# Reshaping a minibinder against an acyl-CoA N-acyltransferase

The target is an acyl-CoA N-acyltransferase from Sordariomycetes.

Target sequence: MANQSETTSGRPGSGPAIEPQPSLPPSYTITAIERPEQLSQYLPSLRALLQFHVNDDPSVSSIGFRAPLSDSGADDFWLSISKRLEDEVAGLSPRSYYMFVLTTGSSVEVLATAAVMTINKVNHMHRAEIVKVLVAPSHQRKGLGQAMMRHIEDFARIQLRKDVLMLDTATETPAVHFYRRLGWKEWGTCPEYADFADGRRGDCTFFVKIVRDTPRELSA

Starting binder: MELTEEQKERIRKIARELFDEFQALAKELSEEYGLTKEEAEGFSFDVSVFFRQVMYEHTQAGKVDPEEIRKEMYEFVRKRLKEILEARQ

Folding the sequences together gives this model.
Amino acid sequence: MANQSETTSGRPGSGPAIEPQPSLPPSYTITAIERPEQLSQYLPSLRALLQFHVNDDPSVSSIGFRAPLSDSGADDFWLSISKRLEDEVAGLSPRSYYMFVLTTGSSVEVLATAAVMTINKVNHMHRAEIVKVLVAPSHQRKGLGQAMMRHIEDFARIQLRKDVLMLDTATETPAVHFYRRLGWKEWGTCPEYADFADGRRGDCTFFVKIVRDTPRELSA
Amino acid sequence: MELTEEQKERIRKIARELFDEFQALAKELSEEYGLTKEEAEGFSFDVSVFFRQVMYEHTQAGKVDPEEIRKEMYEFVRKRLKEILEARQ
Repeated sequence: MANQSETTSGRPGSGPAIEPQPSLPPSYTITAIERPEQLSQYLPSLRALLQFHVNDDPSVSSIGFRAPLSDSGADDFWLSISKRLEDEVAGLSPRSYYMFVLTTGSSVEVLATAAVMTINKVNHMHRAEIVKVLVAPSHQRKGLGQAMMRHIEDFARIQLRKDVLMLDTATETPAVHFYRRLGWKEWGTCPEYADFADGRRGDCTFFVKIVRDTPRELSA
Repeated sequence: MELTEEQKERIRKIARELFDEFQALAKELSEEYGLTKEEAEGFSFDVSVFFRQVMYEHTQAGKVDPEEIRKEMYEFVRKRLKEILEARQ
């Protein structure tokens, strides 16, 4: 069985910081990863980022890994995404995975990731799920999580033409407050939803954002 | 029908080459016709989306012919660019 379709987009522990004050705009670039070689140039940084979000506090990590996550385990995951992207380009599977990385300028240091997963079922074509929202610990509370989320929400609405976005995160992570501030509506907490990285079963909180209601289309 | 790994790898190679070809074409046309950054990004994205759909249809039908794929892609690229330019009115 493939890993459970990881719909958890929030990161336990040091997830995206809640920024109560306006911050200076960071000098950053958000890049869509469409090709394997794009991903490979970021691989050492992606490895470290994933390992942090699994190993730093396993008791609140629900993103589909057991701690400790080794170098090779992290690499295997990212290379599986690279293979998925290659297969989607080749038409060996339908396109469903849109990955983004945030860096400063031309740096290969990844400061944040996020991905949008589309659903290839006729009655779910209007939905997408946000997964793997990871922010580097050295850059939390600098608005990078908010910038990434704004970017992928707009991407999903404008480019993918999705109406309904969903995500979930560990209930006891600060990420719950982050998503509320971004206008995501909490609709439930599912008890014992995930096996966390420390092997204990724990609760996850689910959010939805209806993006079709943006007033721009209605103001003629 | 089950594809061998050799067949899959052949399809991956074809797709990689064609994808690069049409992304380069989208970039060249964006520069030639002076598309804004937003228009160029949308154009490149629309080309990538249509390419994946064409590849999916051909791969699933068991008929991956690069010249047929190019024919469909050139028609889409021409039509989409025309739409972008006409929308500037």

All structures and binding effects described here are computed, not measured at the bench.

## Mutant 1

After changing methionine 55 to asparagine and tyrosine 56 to isoleucine, we see a large loss in predicted affinity relative to the starting binder, which remains the incumbent. Binder Tyr56 lies across Gly91, Ser93 and Pro94 of a target loop, whereas isoleucine reaches only Gly91. Asn55 adds a hydrogen bond to the backbone of target Val89, but nearby binder residues Thr59 and Gln60 lose loop contacts, suggesting a looser hold overall.

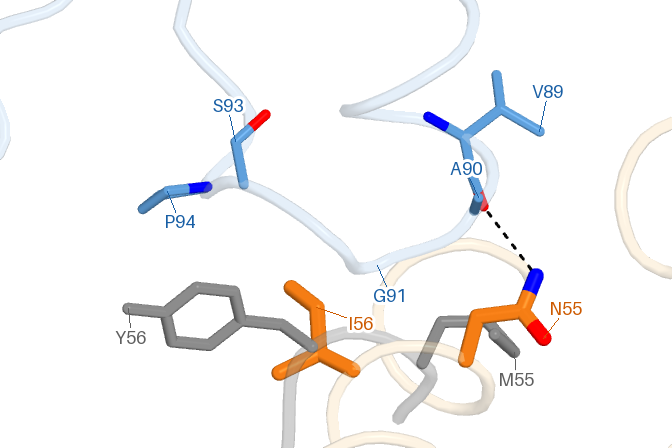
Tyrosine 56 to isoleucine and methionine 55 to asparagine, old side chains gray and new orange, with target Val89, Ala90, Gly91, Ser93 and Pro94 in blue. Only one of the repeated predictions is pictured each time, with dashes for its possible hydrogen bonds; the discussion ignores those that don't recur across predictions.

## Mutant 2

The thing to know about lysine 8 to arginine with tyrosine 56 to asparagine is that the pair weakens the modelled interaction. Either residue at position 8 rests against target Leu92, but Asn56 only grazes target Gly91. Losing the ring that covers the loop is the likelier cause.

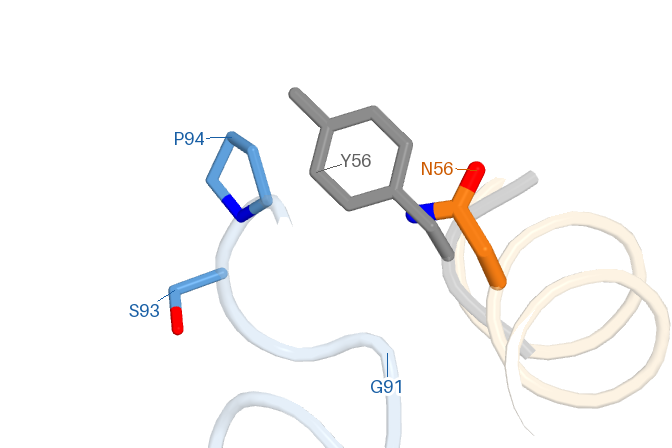
Tyrosine 56 to asparagine, beside target Gly91, Ser93 and Pro94.

## Mutant 3

The binder takes isoleucine 11 to phenylalanine, arginine 16 to lysine, phenylalanine 51 to lysine and glutamine 60 to glutamate. What follows for predicted binding is severe impairment. The mutant cannot be placed reliably on the target, so there are no new contacts to interpret. In the incumbent, Phe51 meets target Val89, plausibly a poor neighbour for a charge, but any of the substitutions could contribute.

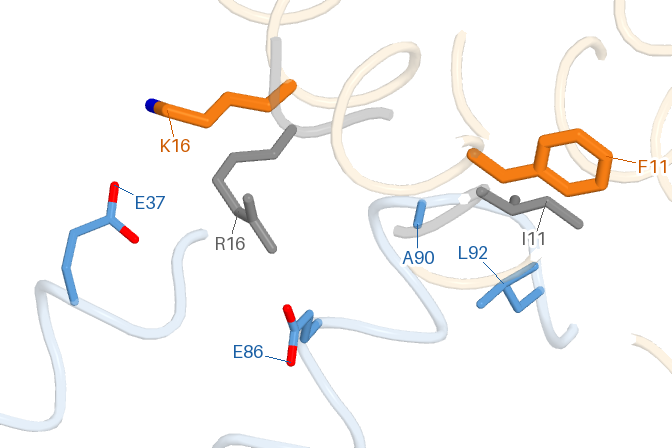
Arginine 16 to lysine and isoleucine 11 to phenylalanine, with target Glu37, Glu86, Ala90 and Leu92.

## Mutant 4

After arginine 12 to aspartate and phenylalanine 51 to serine, computed affinity falls far below the incumbent's. Again the binding geometry is uncertain. Binder Arg12 normally forms a salt bridge with target Asp87 and leans on target Glu86, so an aspartate would probably be repelled. Serine also removes most of the hydrophobic surface facing target Val89.

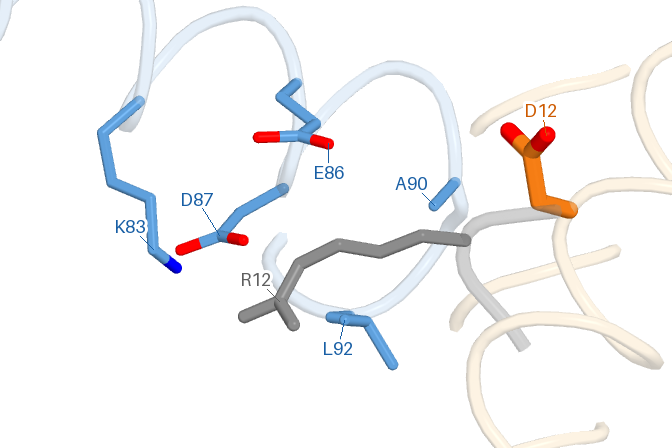
Arginine 12 to aspartate, with target Lys83, Glu86, Asp87, Ala90 and Leu92.

## Mutant 5

Together, lysine 8 to arginine, isoleucine 11 to methionine, arginine 52 to tryptophan and tyrosine 56 to phenylalanine strengthen the predicted interaction, making this the new incumbent. Trp52 gives up a salt bridge to target Glu34, but removes a positive charge beside target Arg95 and extends its packing to target Tyr98. Phe56 keeps the loop contacts, suggesting that the ring matters more than the hydroxyl. Met11 shifts from target Ala90 to Leu92, which binder Arg8 also touches. No substitution can be credited alone.

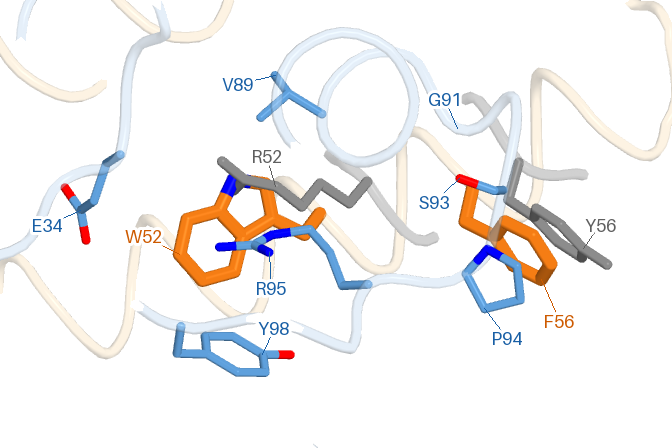
Arginine 52 to tryptophan and tyrosine 56 to phenylalanine, among target Glu34, Val89, Gly91, Pro94, Arg95 and Tyr98.

## Mutant 6

The substitutions are arginine 12 to lysine, glutamine 23 to leucine and phenylalanine 51 to tryptophan. Modelled binding is greatly impaired. The contacts do not readily explain this: Lys12 keeps the salt bridge to target Asp87, Leu23 meets target Arg35, and Trp51 hydrogen-bonds to the backbone of target Val89. Some packing disappears, including that of position 12 against target Ala90.

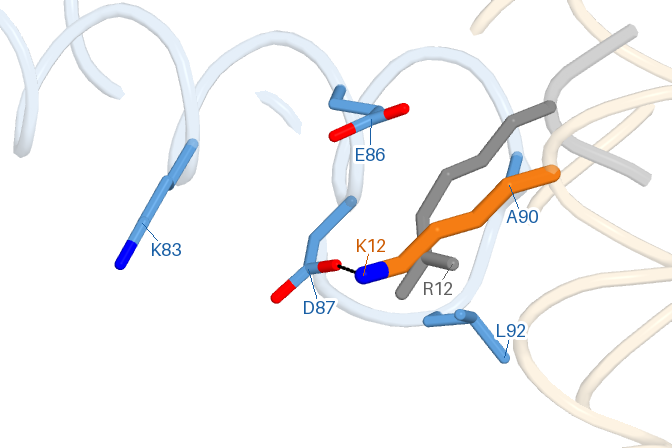
Arginine 12 to lysine, near target Glu86, Asp87, Ala90 and Leu92.

## Mutant 7

After arginine 8 to glutamate, phenylalanine 19 to lysine, aspartate 46 to glutamate and glutamine 60 to valine, the binder shows a large predicted loss in affinity. No dependable complex emerges, leaving only the old contacts as clues. Lysine would put a positive charge where binder Phe19 lies against target Arg35, and valine cannot reproduce the hydrogen bond from binder Gln60 to the backbone of target Gly91.

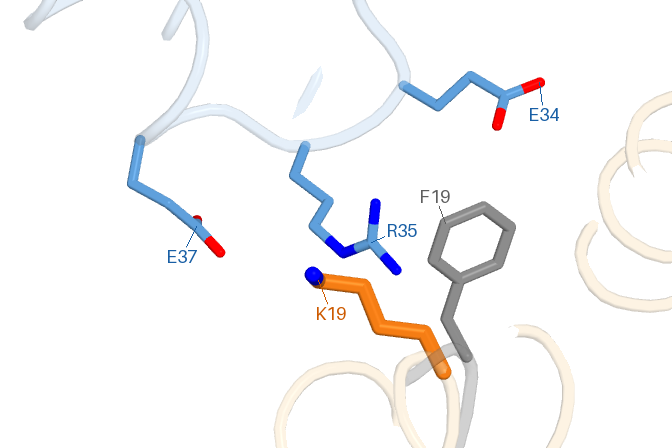
Phenylalanine 19 to lysine, with the mutant superimposed on the incumbent's pose, beside target Glu34, Arg35 and Glu37.

## Mutant 8

The point about valine 49 to glutamate with tryptophan 52 to arginine is that they strengthen the computed interaction, and both are carried forward. Val49 hardly reaches the target, whereas Glu49 forms a salt bridge with target Arg95 and both hydrogen-bonds to and rests against target Tyr98. The restored Arg52 lies along target Glu88, Val89 and Arg95. I suspect the new carboxylate also eases the repulsion between these arginines.

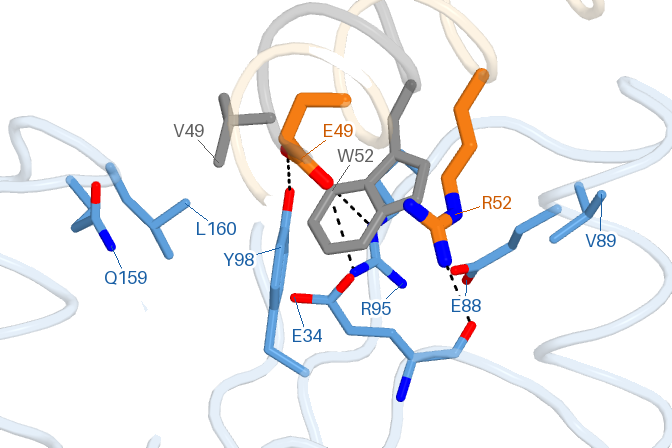
Tryptophan 52 to arginine and valine 49 to glutamate, with target Glu34, Glu88, Val89, Arg95 and Tyr98.

## Mutant 9

The binder receives leucine 3 to valine, aspartate 20 to arginine, glutamine 23 to serine and arginine 52 to tyrosine. The predicted result is impaired binding. Position 20 switches its salt bridge from target Arg35 to Glu37, while Val3 and Ser23 lose marginal contacts. Tyr52 preserves the packing and hydrogen-bonds to the backbone of target Glu34, but binder Ser48 loses its bond to that residue. These trades leave the cause unclear.

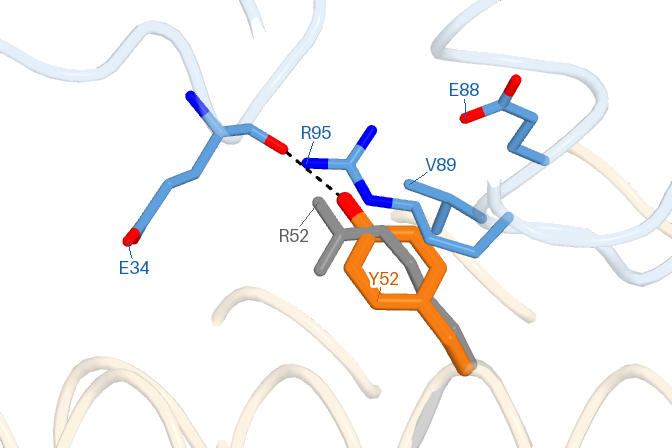
Arginine 52 to tyrosine, with target Glu34, Glu88, Val89 and Arg95.

## Mutant 10

After arginine 12 to leucine, glutamate 49 to alanine and phenylalanine 56 to methionine, expected affinity drops far below the incumbent's. The salt bridges to target Asp87 and Arg95 vanish, along with the hydrogen bond to target Tyr98, and Met56 misses target Ser93. Each substitution removes something, so the damage may well be shared.

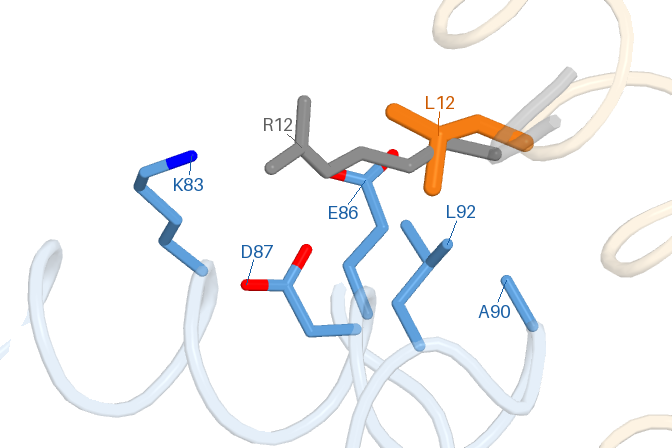
Arginine 12 to leucine, beside target Glu86, Asp87 and Leu92.

## Mutant 11

Glutamine 23 to glycine with phenylalanine 51 to methionine weakens the predicted interaction. Binder Phe51 sits against target Val89, while the more flexible methionine finds no lasting partner. Gln23 only brushes target Glu34, so little contact is lost there, although glycine may destabilize the binder's first helix.

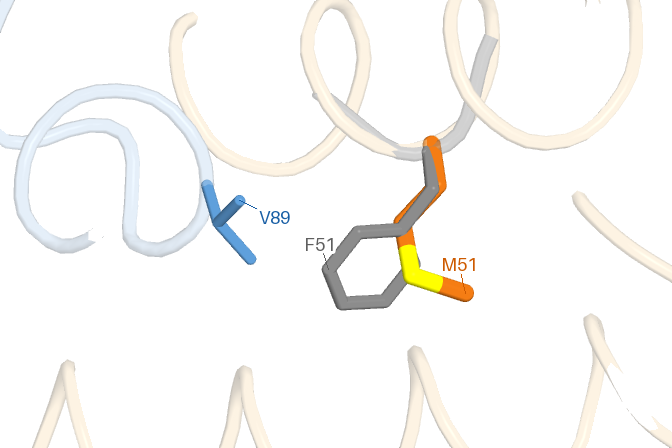
Phenylalanine 51 to methionine, beside target Val89.

## Mutant 12

The changes are methionine 1 to phenylalanine, arginine 12 to tyrosine, arginine 16 to asparagine and arginine 52 to methionine. There is essentially no net effect on modelled binding, and the incumbent stays. Tyr12 replaces the salt bridge to target Asp87 with a hydrogen bond and covers target Glu86, Ala90 and Leu92. Met52 retains arginine's packing, while positions 1 and 16 make little or no contact. Positive charge thus seems dispensable at 12 and 52, at least in this combination.

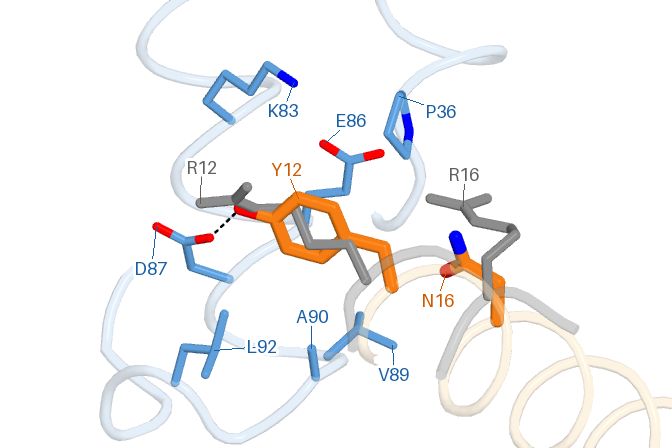
Arginine 12 to tyrosine and arginine 16 to asparagine, near target Glu86, Asp87, Val89, Ala90 and Leu92.

## Mutant 13

After glutamate 5 to glutamine, methionine 11 to leucine, arginine 52 to serine and phenylalanine 56 to valine, the binder suffers a large loss in computed affinity. Ser52 no longer reaches target Glu88 or Val89, Val56 leaves target Ser93 and Pro94 uncovered, and Leu11 only skims target Leu92. The shorter side chains probably cannot fill the interface.

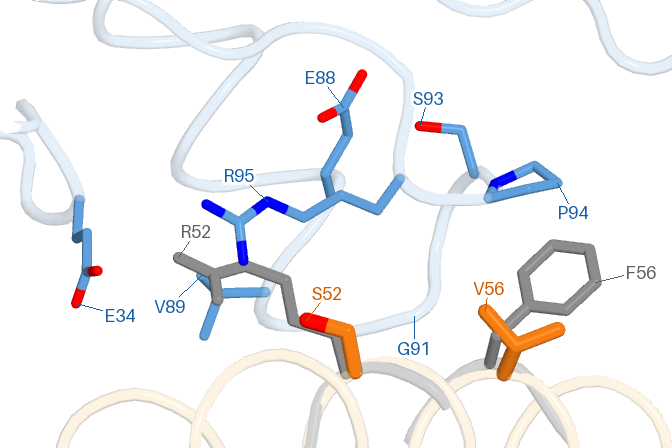
Arginine 52 to serine and phenylalanine 56 to valine, with target Glu88, Val89, Gly91, Ser93, Pro94 and Arg95.

## Mutant 14

The thing to know about methionine 11 to phenylalanine with phenylalanine 45 to threonine is that they greatly weaken the predicted interaction. Neither new residue holds a contact. Binder Phe45 ordinarily nestles against target Tyr98, Phe155 and Gln159, a largely aromatic patch that threonine seems too small to cover. Position 11 also lets go of target Leu92, so the blame cannot be assigned cleanly.

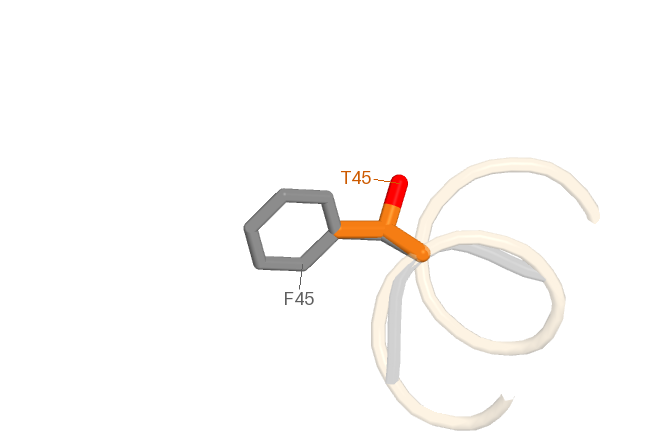
Phenylalanine 45 to threonine, with the old binder superimposed on the new pose and no target residue within drawing range.

## Mutant 15

The binder is changed by methionine 1 to leucine and arginine 52 to glycine. What follows is a severe impairment of computed binding. Position 1 has no stable contact either way, which points to position 52. Glycine abandons target Glu88, Val89 and Arg95 and may loosen the binder's second helix, where Gln60 also loses its hydrogen bond to target Gly91.

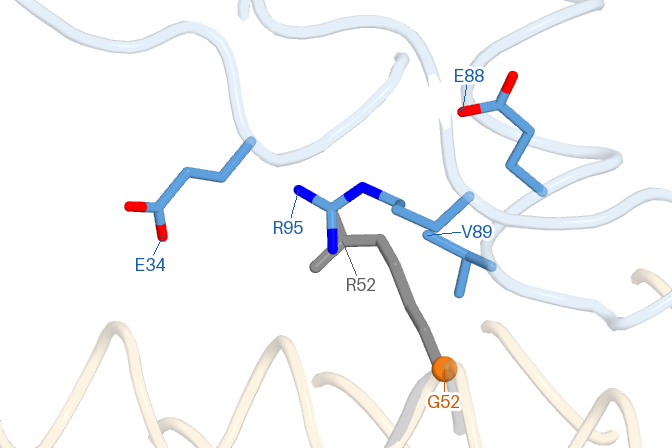
Arginine 52 to glycine, with target Glu34, Glu88, Val89 and Arg95.

## Mutant 16

After glutamate 5 to aspartate, phenylalanine 45 to tryptophan, serine 48 to phenylalanine and phenylalanine 56 to leucine, predicted affinity is much lower than the incumbent's. Trp45 gains hydrogen bonding to target Gln159, but binder Glu49 loses its hold on target Arg95 and Tyr98, perhaps displaced by its bulkier neighbours. Phe48 also forfeits the hydrogen bond to target Glu34, and Leu56 misses target Ser93.

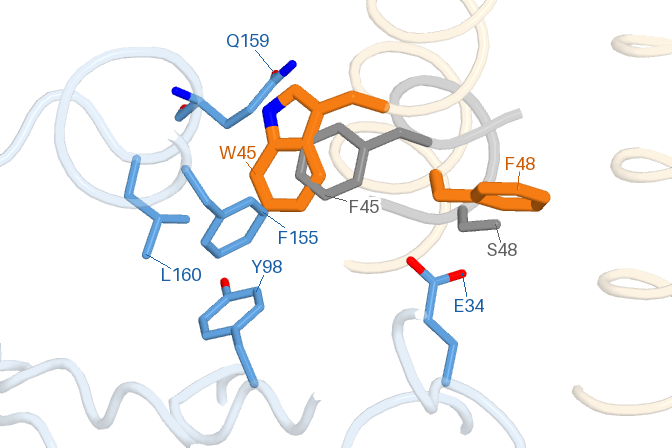
Phenylalanine 45 to tryptophan and serine 48 to phenylalanine, among target Glu34, Tyr98, Phe155, Gln159 and Leu160.

## Mutant 17

Together, methionine 11 to isoleucine, glutamine 23 to glutamate and phenylalanine 56 to tyrosine strengthen the modelled interaction, and this mutant becomes the incumbent. Glu23 forms a salt bridge with target Arg35, despite the nearby negative charge of target Glu34. Ile11 returns to target Ala90, and Tyr56 covers the same loop residues as phenylalanine. The salt bridge is an attractive explanation, but it is not tested alone.

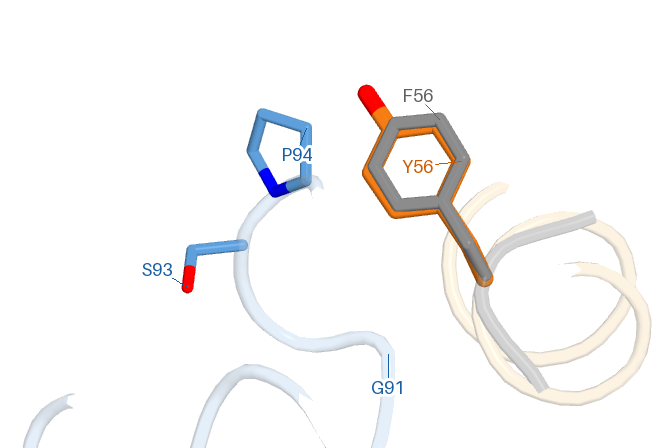
Phenylalanine 56 to tyrosine, against target Gly91, Ser93 and Pro94.

## What the target wants

Mutant 17 is the best design overall, with predicted binding far better than the starting binder's. Its net substitutions are lysine 8 to arginine, glutamine 23 to glutamate and valine 49 to glutamate.

Final binder: MELTEEQRERIRKIARELFDEFEALAKELSEEYGLTKEEAEGFSFDVSEFFRQVMYEHTQAGKVDPEEIRKEMYEFVRKRLKEILEARQ

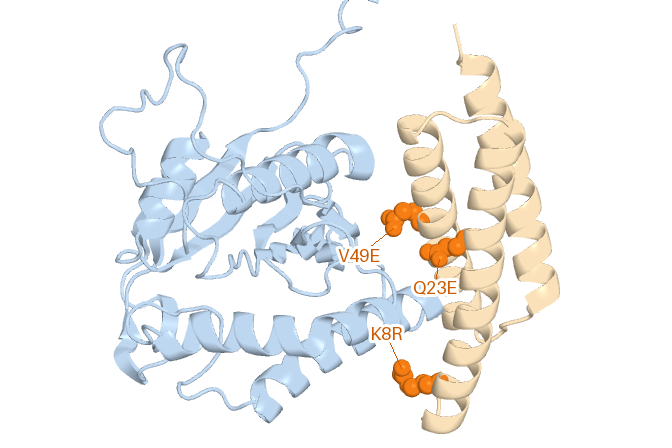
The final complex, target pale blue and binder pale orange, with side chains that differ from the start as orange spheres.

Because substitutions always come in groups, preferences at single positions are inferences. The predictions favor aromatic anchors on the binder's second helix: Phe45 against target Tyr98 and Phe155, Phe51 against target Val89, and tyrosine or phenylalanine at 56 across target Gly91, Ser93 and Pro94. They also favor acidic partners for the target's arginines, with binder Glu49 facing Arg95 and binder Asp20 and Glu23 facing Arg35.

Binder position 12 does best with a large side chain that both packs and bonds to target Asp87; arginine and tyrosine serve, although the lysine mutant fares poorly despite similar contacts. Position 52 appears to need enough reach to span target Val89 and Arg95, as arginine, methionine and tryptophan do, though the tyrosine mutant shows that reach is no guarantee.

The predictions argue against small residues at 52, nonaromatic residues at 56, aspartate or leucine at 12, and replacing Phe45 or Phe51, even with a tryptophan that adds hydrogen bonding.